A minibinder for an ABM domain-containing protein

Our target is an ABM domain-containing protein from Actinomycetes, possibly a single domain of it. The site is a helix and a strand near the end of its chain, with the adjoining loops.

Here is the target: MSDFLVYLDTSDVQPGKLGELKVAMEDLASFVEANEPRIIAYDVYFSDDGTRMNVLQVHQDLASLEFHLEVAGPRFPPIAPLVRLRTIEIFGAVNEELVKQLEAKTQLLGGTVIIRNLHAGFARVAV

And here is the starting minibinder, 65 residues long: MLTKSEFKKLLKKILKENKKKGDEPYKIKDKDGNLVGVDIIDKDGKEFTIEKDVDDGDTTRTKVK

The predicted pose of the binder on its target:
Amino acid sequence: MSDFLVYLDTSDVQPGKLGELKVAMEDLASFVEANEPRIIAYDVYFSDDGTRMNVLQVHQDLASLEFHLEVAGPRFPPIAPLVRLRTIEIFGAVNEELVKQLEAKTQLLGGTVIIRNLHAGFARVAV
Amino acid sequence: MLTKSEFKKLLKKILKENKKKGDEPYKIKDKDGNLVGVDIIDKDGKEFTIEKDVDDGDTTRTKVK
């Protein structure tokens, strides 16, 4: 059975960069919507004071995240000076290729990759 | 989905590959001594950390070399 994968990152917003970051993330989200039809959800959140950003992604499977990291990867370097990535949380399985892609992202942006254990749950998504 | 055993094998492979590249790999172990993560500092000082969910903070980091 294919397992859905949820990706959640948490970043601090660099001082004075919120406006530029909001524009960059709107452009990135539009790119993802147009070019990655297998992503179920791609959402960008900012805290009320604008100092924290979360990107939440819901993927059909691990391959969808691999594809995202590949095709959206060239858009990460312009974002690097705007944030300090703290964590990437993966609710799902990883493989060697995905780990290499996450390594490349964290070497660019910083941060720790955390793999979360499933204890119980379900997914009610027909795809 | 990776089992604990399969994830452990993946971590060992990562450690081996990064040691071969001259990086400084660290093992991350839980309180029972199980390998649950890796922390790698490359030759430019950039850090990559990946770990299984360790809710209680009882992990240790051990230099491989």
């Amino acid at each position: 059975m294919s397992d859905f994968l949820v990706y959640l990152d948490t970043s601090d917003v660099q001082p004075g960069k919120l406006g530029e970051l909001k524009v960059a993330m709107e452009d990135l989200a539009s790119f993802v919507e147009a070019n990655e039809p297998r992503i179920i959800a791609y959402d960008v959140y900012f805290s009320d004071d604008g100092t924290r950003m979360n990107v939440l992604q819901v993927h059909q499977d691990l391959a969808s995240l691999e594809f995202h990291l590949e095709v959206a990867g060239p858009r990460f370097p312009p974002i690097a000076p705007l944030v300090r990535l703290r964590t990437i949380e993966i609710f799902g399985a990883v493989n060697e290729e995905l780990v290499k892609q996450l390594e490349a992202k964290t070497q660019l942006l910083g941060g720790t990759v955390i793999i979360r254990n499933l204890h119980a749950g379900f997914a009610r998504v027909a795809v | 989905m990776l089992t604990k055993s399969e994830f452990k094998k993946l971590l060992k492979k990562i450690l081996k590959e990064n040691k071969k590249k001259g990086d400084e790999p660290y093992k991350i172990k839980d309180k029972d001594g199980n390998l649950v993560g890796v922390d790698i500092i490359d030759k430019d000082g950039k850090e990559f950390t990946i770990e299984k969910d360790v809710d209680d903070g009882d992990t240790t980091r051990t230099k491989v070399k």

Every structure and every effect on binding we discuss is computed, not measured.

At the start, the binder's third strand pairs with the target's strand at V113 and I115, while its first helix lies against target V94, E96 and V99. Residues numbered up to 65 here are the binder's, and higher ones are the target's. Each variant is made from the best design so far, which we call the template.

We begin with L to A at position 2, L to F at position 10 and K to E at position 21. L2, in a loop, rests on target V94; in the helix, L10 meets E96 and K21 has no regular partner. The calculation suggests poorer binding, and the binder has no reliable placement. Lost nonpolar contact at 2 or crowding at 10 could be responsible.

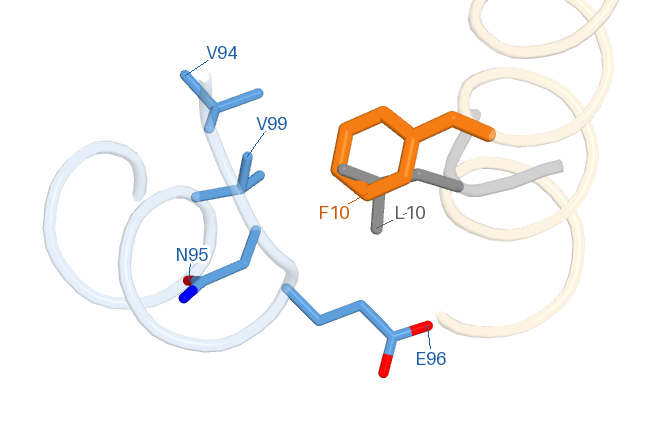
L to F at position 10, with the old side chain gray, the new one orange, and target V94, E96 and V99 blue. Only one of the repeated predictions is pictured each time, with dashes for its possible hydrogen bonds; the text counts only contacts that most of the models share.

Next come F to W at position 7, T to Q at position 49 and I to L at position 50. Helix residue F7 touches target V94 and I115. In the strand, T49 meets T112 and pairs with V113, and I50 contacts V99, V113 and I115. Relative to the template, these replacements are predicted to disfavor complex formation. The docking is uncertain, but losing two beta-branched residues, which suit strands, may matter.

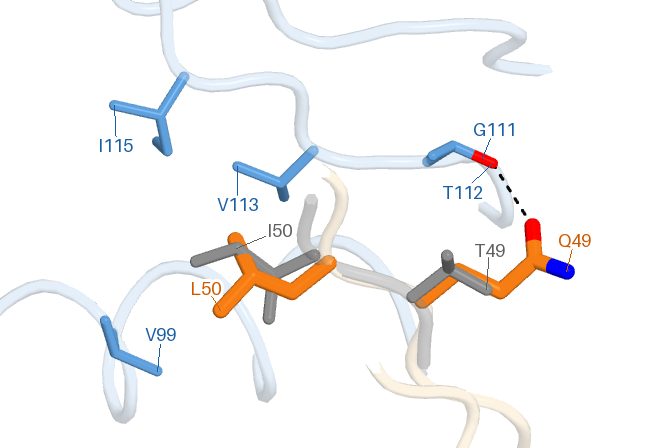
I to L at position 50 and T to Q at position 49, with target V99, T112, V113 and I115.

Now take F to M at position 7, K to R at position 21 and D to S at position 42. F7 sits on target V94 and I115, K21 is free, and D42, on the second strand, grazes Q107. The modelled interaction loses strength against the template. No clear arrangement emerges; perhaps flexible methionine substitutes poorly for the ring.

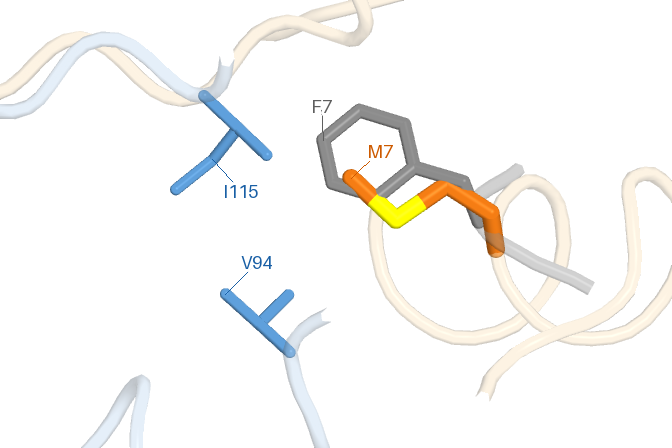
F to M at position 7, beside target V94 and I115.

Consider K to Y at position 13, F to M at position 48 and D to M at position 53. Helix residue K13 and loop residue D53 form salt bridges with target E96 and R116, respectively, while strand residue F48 covers V99 and E103. What this variant is expected to do to binding is reduce it. Its contacts are unresolved, but neither salt bridge can survive with neutral side chains.

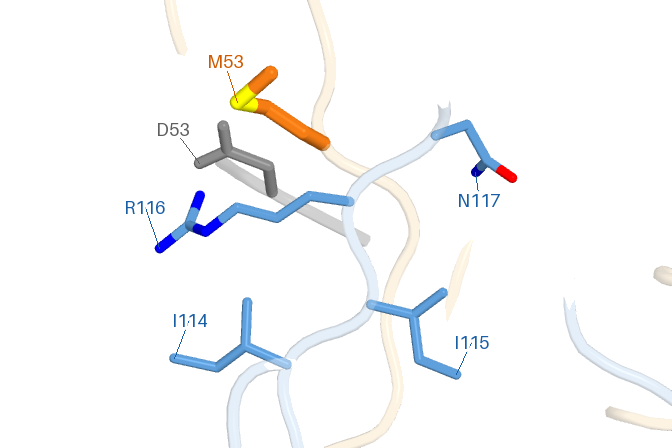
D to M at position 53, near target I115 and R116.

Another variant pairs K to H at position 21, which lacks steady contact, with I to Y at position 50, among target V99, V113 and I115. Predicted affinity worsens. The binder cannot be placed with confidence, though a large ring with a hydroxyl plausibly fits this nonpolar patch badly.

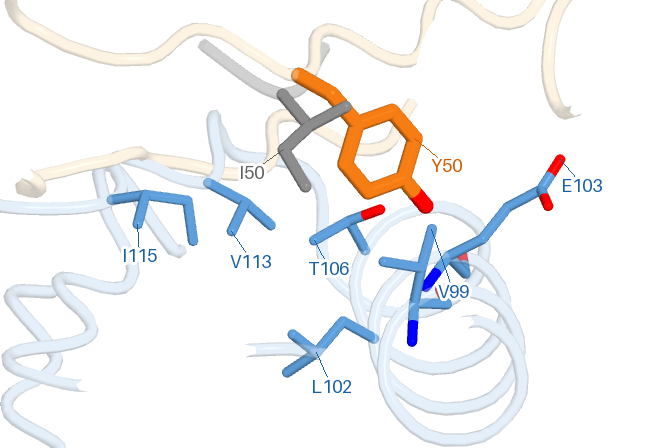
I to Y at position 50, overlaid on the template's pose, with target V99, V113 and I115.

We turn to L to F at position 10, F to I at position 48 and D to F at position 53. L10 lies against target E96, F48 against V99 and E103, and D53 bridges to R116. Modelling suggests the binder loses affinity. Without a dependable structure, we can only suspect the missing charge and the altered fit against the target's helix.

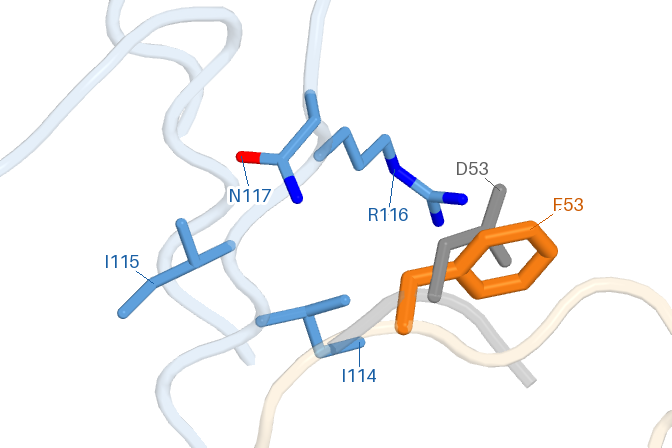
D to F at position 53, near target I115 and R116.

Then we have M to L at position 1, K to S at position 13 and E to N at position 51. M1 brushes target A93 and L118, K13 bridges to E96, and E51 touches T112 while its backbone pairs with V113 and I115. The prediction points to poorer binding, with no settled geometry. The lost salt bridge may contribute, as may asparagine's weak preference for strands.

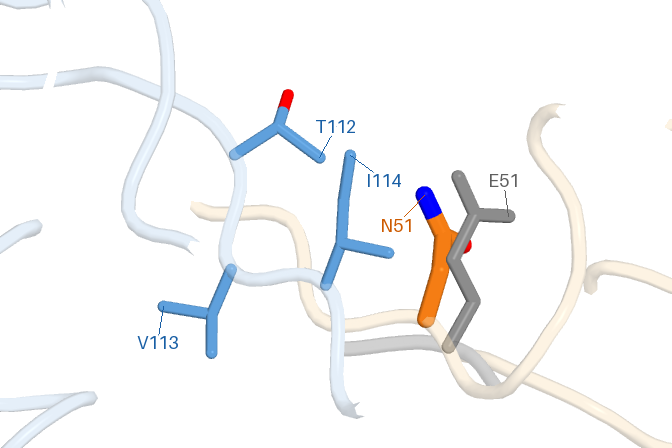
E to N at position 51, opposite target T112, V113 and I114.

Suppose we combine F to Y at position 7, F to K at position 48 and E to V at position 51. F7 meets target V94 and I115, F48 meets V99 and E103, and E51 lies by T112. Relative to the template, this seems to disfavor the computed complex. Its arrangement is doubtful, but adding polarity where two rings cover nonpolar residues is a likely cost.

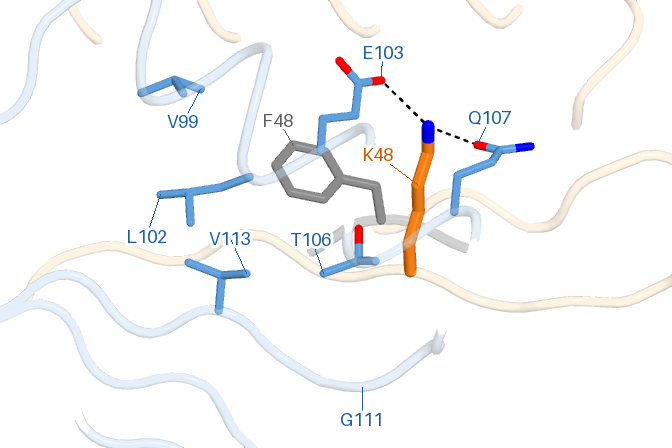
F to K at position 48, with target V99, E103, T106 and Q107.

Here are E to M at position 47, I to F at position 50 and D to F at position 55. Strand residue E47 skims target T106, I50 occupies its nonpolar patch, and loop residue D55 has no lasting contact. The interaction is predicted to weaken. No trustworthy complex results; a ring may simply be too bulky at 50.

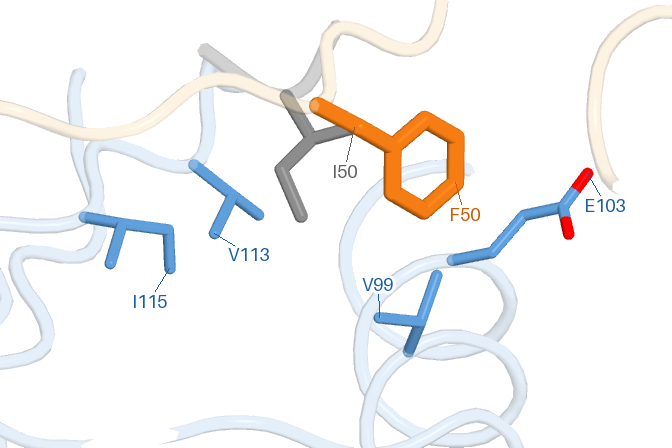
I to F at position 50, overlaid on the template's pose, with target V99, V113 and I115.

Compare E to A at position 47, I to G at position 50 and K to I at position 52. E47 and I50 sit as just described, while K52 leans on target I115 and hydrogen-bonds to N117. The computed effect is reduced binding, so the starting design remains the template. Placement is again unclear, but glycine removes the side chain at 50 and may loosen the strand.

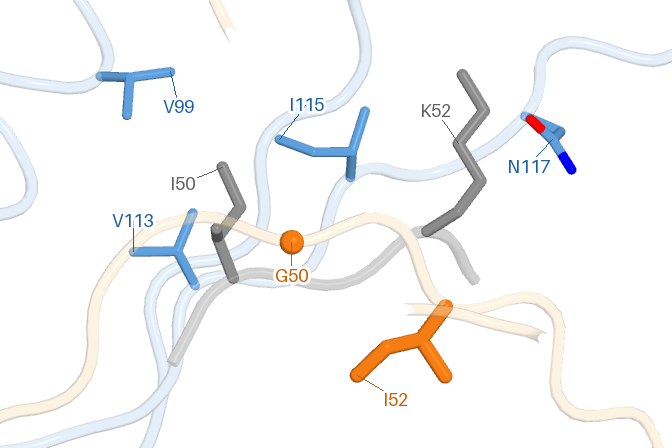
K to I at position 52 and I to G at position 50, overlaid on the template's pose, with target V99, V113, I115 and N117.

Now take D to Q at position 42 and E to K at position 51. D42 only grazes target Q107, and E51 touches T112 while pairing with V113 and I115. Predicted affinity improves greatly, and this becomes the template. Q42 hydrogen-bonds to the backbone of Q107, and K51 keeps the strand pairing without the T112 contact.

The binder also shifts. L2 gains a backbone hydrogen bond with V94 and contact with N95 and E96, while packing is lost between K13 and E96, F48 and V99, and I50 and I115. Glutamine's longer reach and ability to donate a hydrogen bond may favor this seating, but we cannot separate the two replacements.

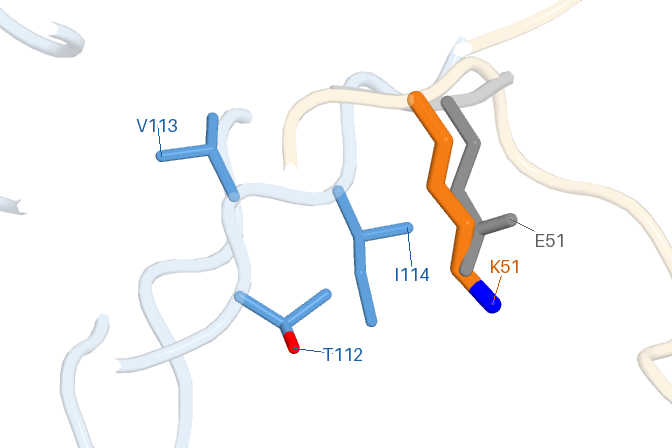
E to K at position 51, opposite target T112, V113 and I114.

Next come M to S at position 1, L to V at position 10 and K to I at position 46. In this template, M1 rests on target A93 and L10 on E96 and V99, while strand residue K46 touches G110 and hydrogen-bonds to the L108 backbone. Modelling suggests a large gain in affinity, and all three are carried forward.

V10 keeps the same partners, S1 lightly touches A93 through N95, and I46 trades the hydrogen bond for glancing contact with T106 through G110. Q42 now also lies against Q107, and L2 leaves E96. The smaller valine may let the helix settle better, though the contacts do not explain so large a gain.

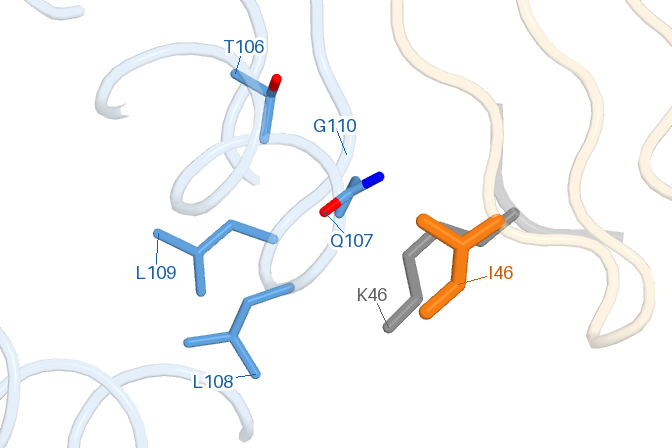
K to I at position 46, beside target T106 through G110.

Consider V to A at position 10, E to R at position 47 and D to Q at position 53. V10 meets target E96 and V99, E47 now pairs with the G111 backbone, and D53 touches I114, pairs with I115 and bridges to R116. The calculation suggests much poorer binding, and the template stays. The binder has no reliable seat, possibly because alanine is too small and glutamine cannot form the salt bridge.

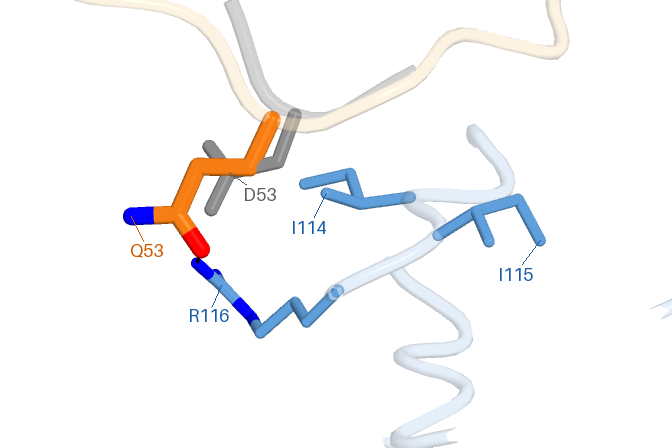
D to Q at position 53, near target I114, I115 and R116.

We turn to D to N at position 23, K to A at position 52 and D to P at position 55. Neither loop aspartate has a steady partner, and K52 now only brushes target I115 and N117. Relative to the template, these replacements are predicted to favor complex formation, and we keep them. A52 just reaches I114 and I115, while N23 and P55 remain without steady contacts. The contacts offer no explanation, though proline might stiffen its loop.

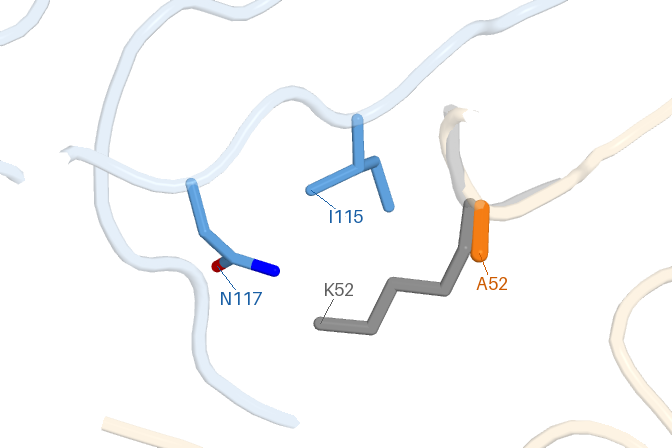
K to A at position 52, near target I115 and N117.

Then we have L to M at position 2, I to E at position 46 and E to R at position 47. L2 pairs with target V94 and touches N95, I46 skims T106 through G110, and E47 pairs with G111. The modelled interaction loses strength, so the template stands. M2 keeps leucine's contacts and adds E96, and E46 forms a salt bridge with target R84, but R47 loses the backbone bond to G111. That loss may outweigh the additions.

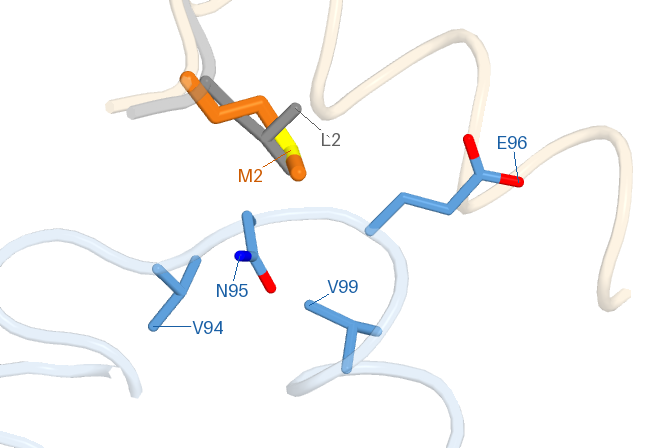
L to M at position 2, beside target V94, N95 and E96.

Suppose we combine K to R at position 21, K to F at position 51 and D to K at position 53. K21 grazes target Q107, K51 now lies across T112 and I114 on the paired strand, and D53 bridges to R116. What this is expected to do to binding is reduce it sharply. The new contacts cannot be established, but lysine at 53 would plausibly repel R116.

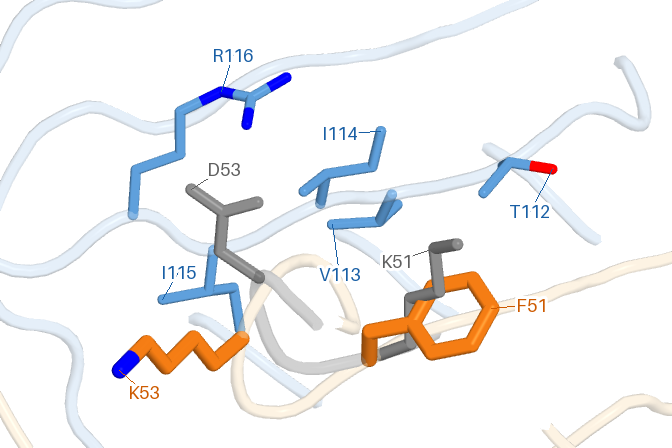
K to F at position 51 and D to K at position 53, overlaid on the template's pose, with target T112 through R116.

The best design overall is therefore the template carrying S1, V10, N23, Q42, I46, K51, A52 and P55. It is predicted to bind far better than the start, and its interface is confidently modelled.

Here is its sequence: SLTKSEFKKVLKKILKENKKKGNEPYKIKDKDGNLVGVDIIQKDGIEFTIKADVPDGDTTRTKVK

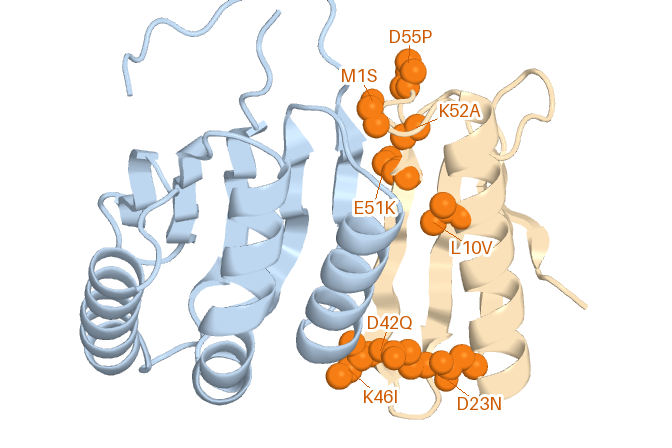
The final complex, with the target pale blue, the binder pale orange and side chains that differ from the start as orange spheres.

So what does this target want? The predictions favor a binder strand whose backbone, at positions 47, 49, 51 and 53, pairs with target G111, V113 and I115. They favor nonpolar support around it: isoleucine at 50 against V99 and V113, phenylalanine at 48 along the target's helix, phenylalanine at 7 on I115, a compact valine at 10, and leucine at 2 on V94. Among polar residues, they favor aspartate at 53 facing R116, lysine at 13 facing E96, glutamine at 42 reaching Q107, and lysine at 51 across T112 and I114. Target E103 also touches binder I14 and hydrogen-bonds to N18, with binder E17 leaving a like charge nearby.

The predictions disfavor rings, glycine or even leucine at 50, replacing either phenylalanine, phenylalanine or alanine at 10, removing the charge at 13 or 53, and disturbing the backbone pairing at 47. Since every variant combines replacements, each of these preferences is an inference from changes made together.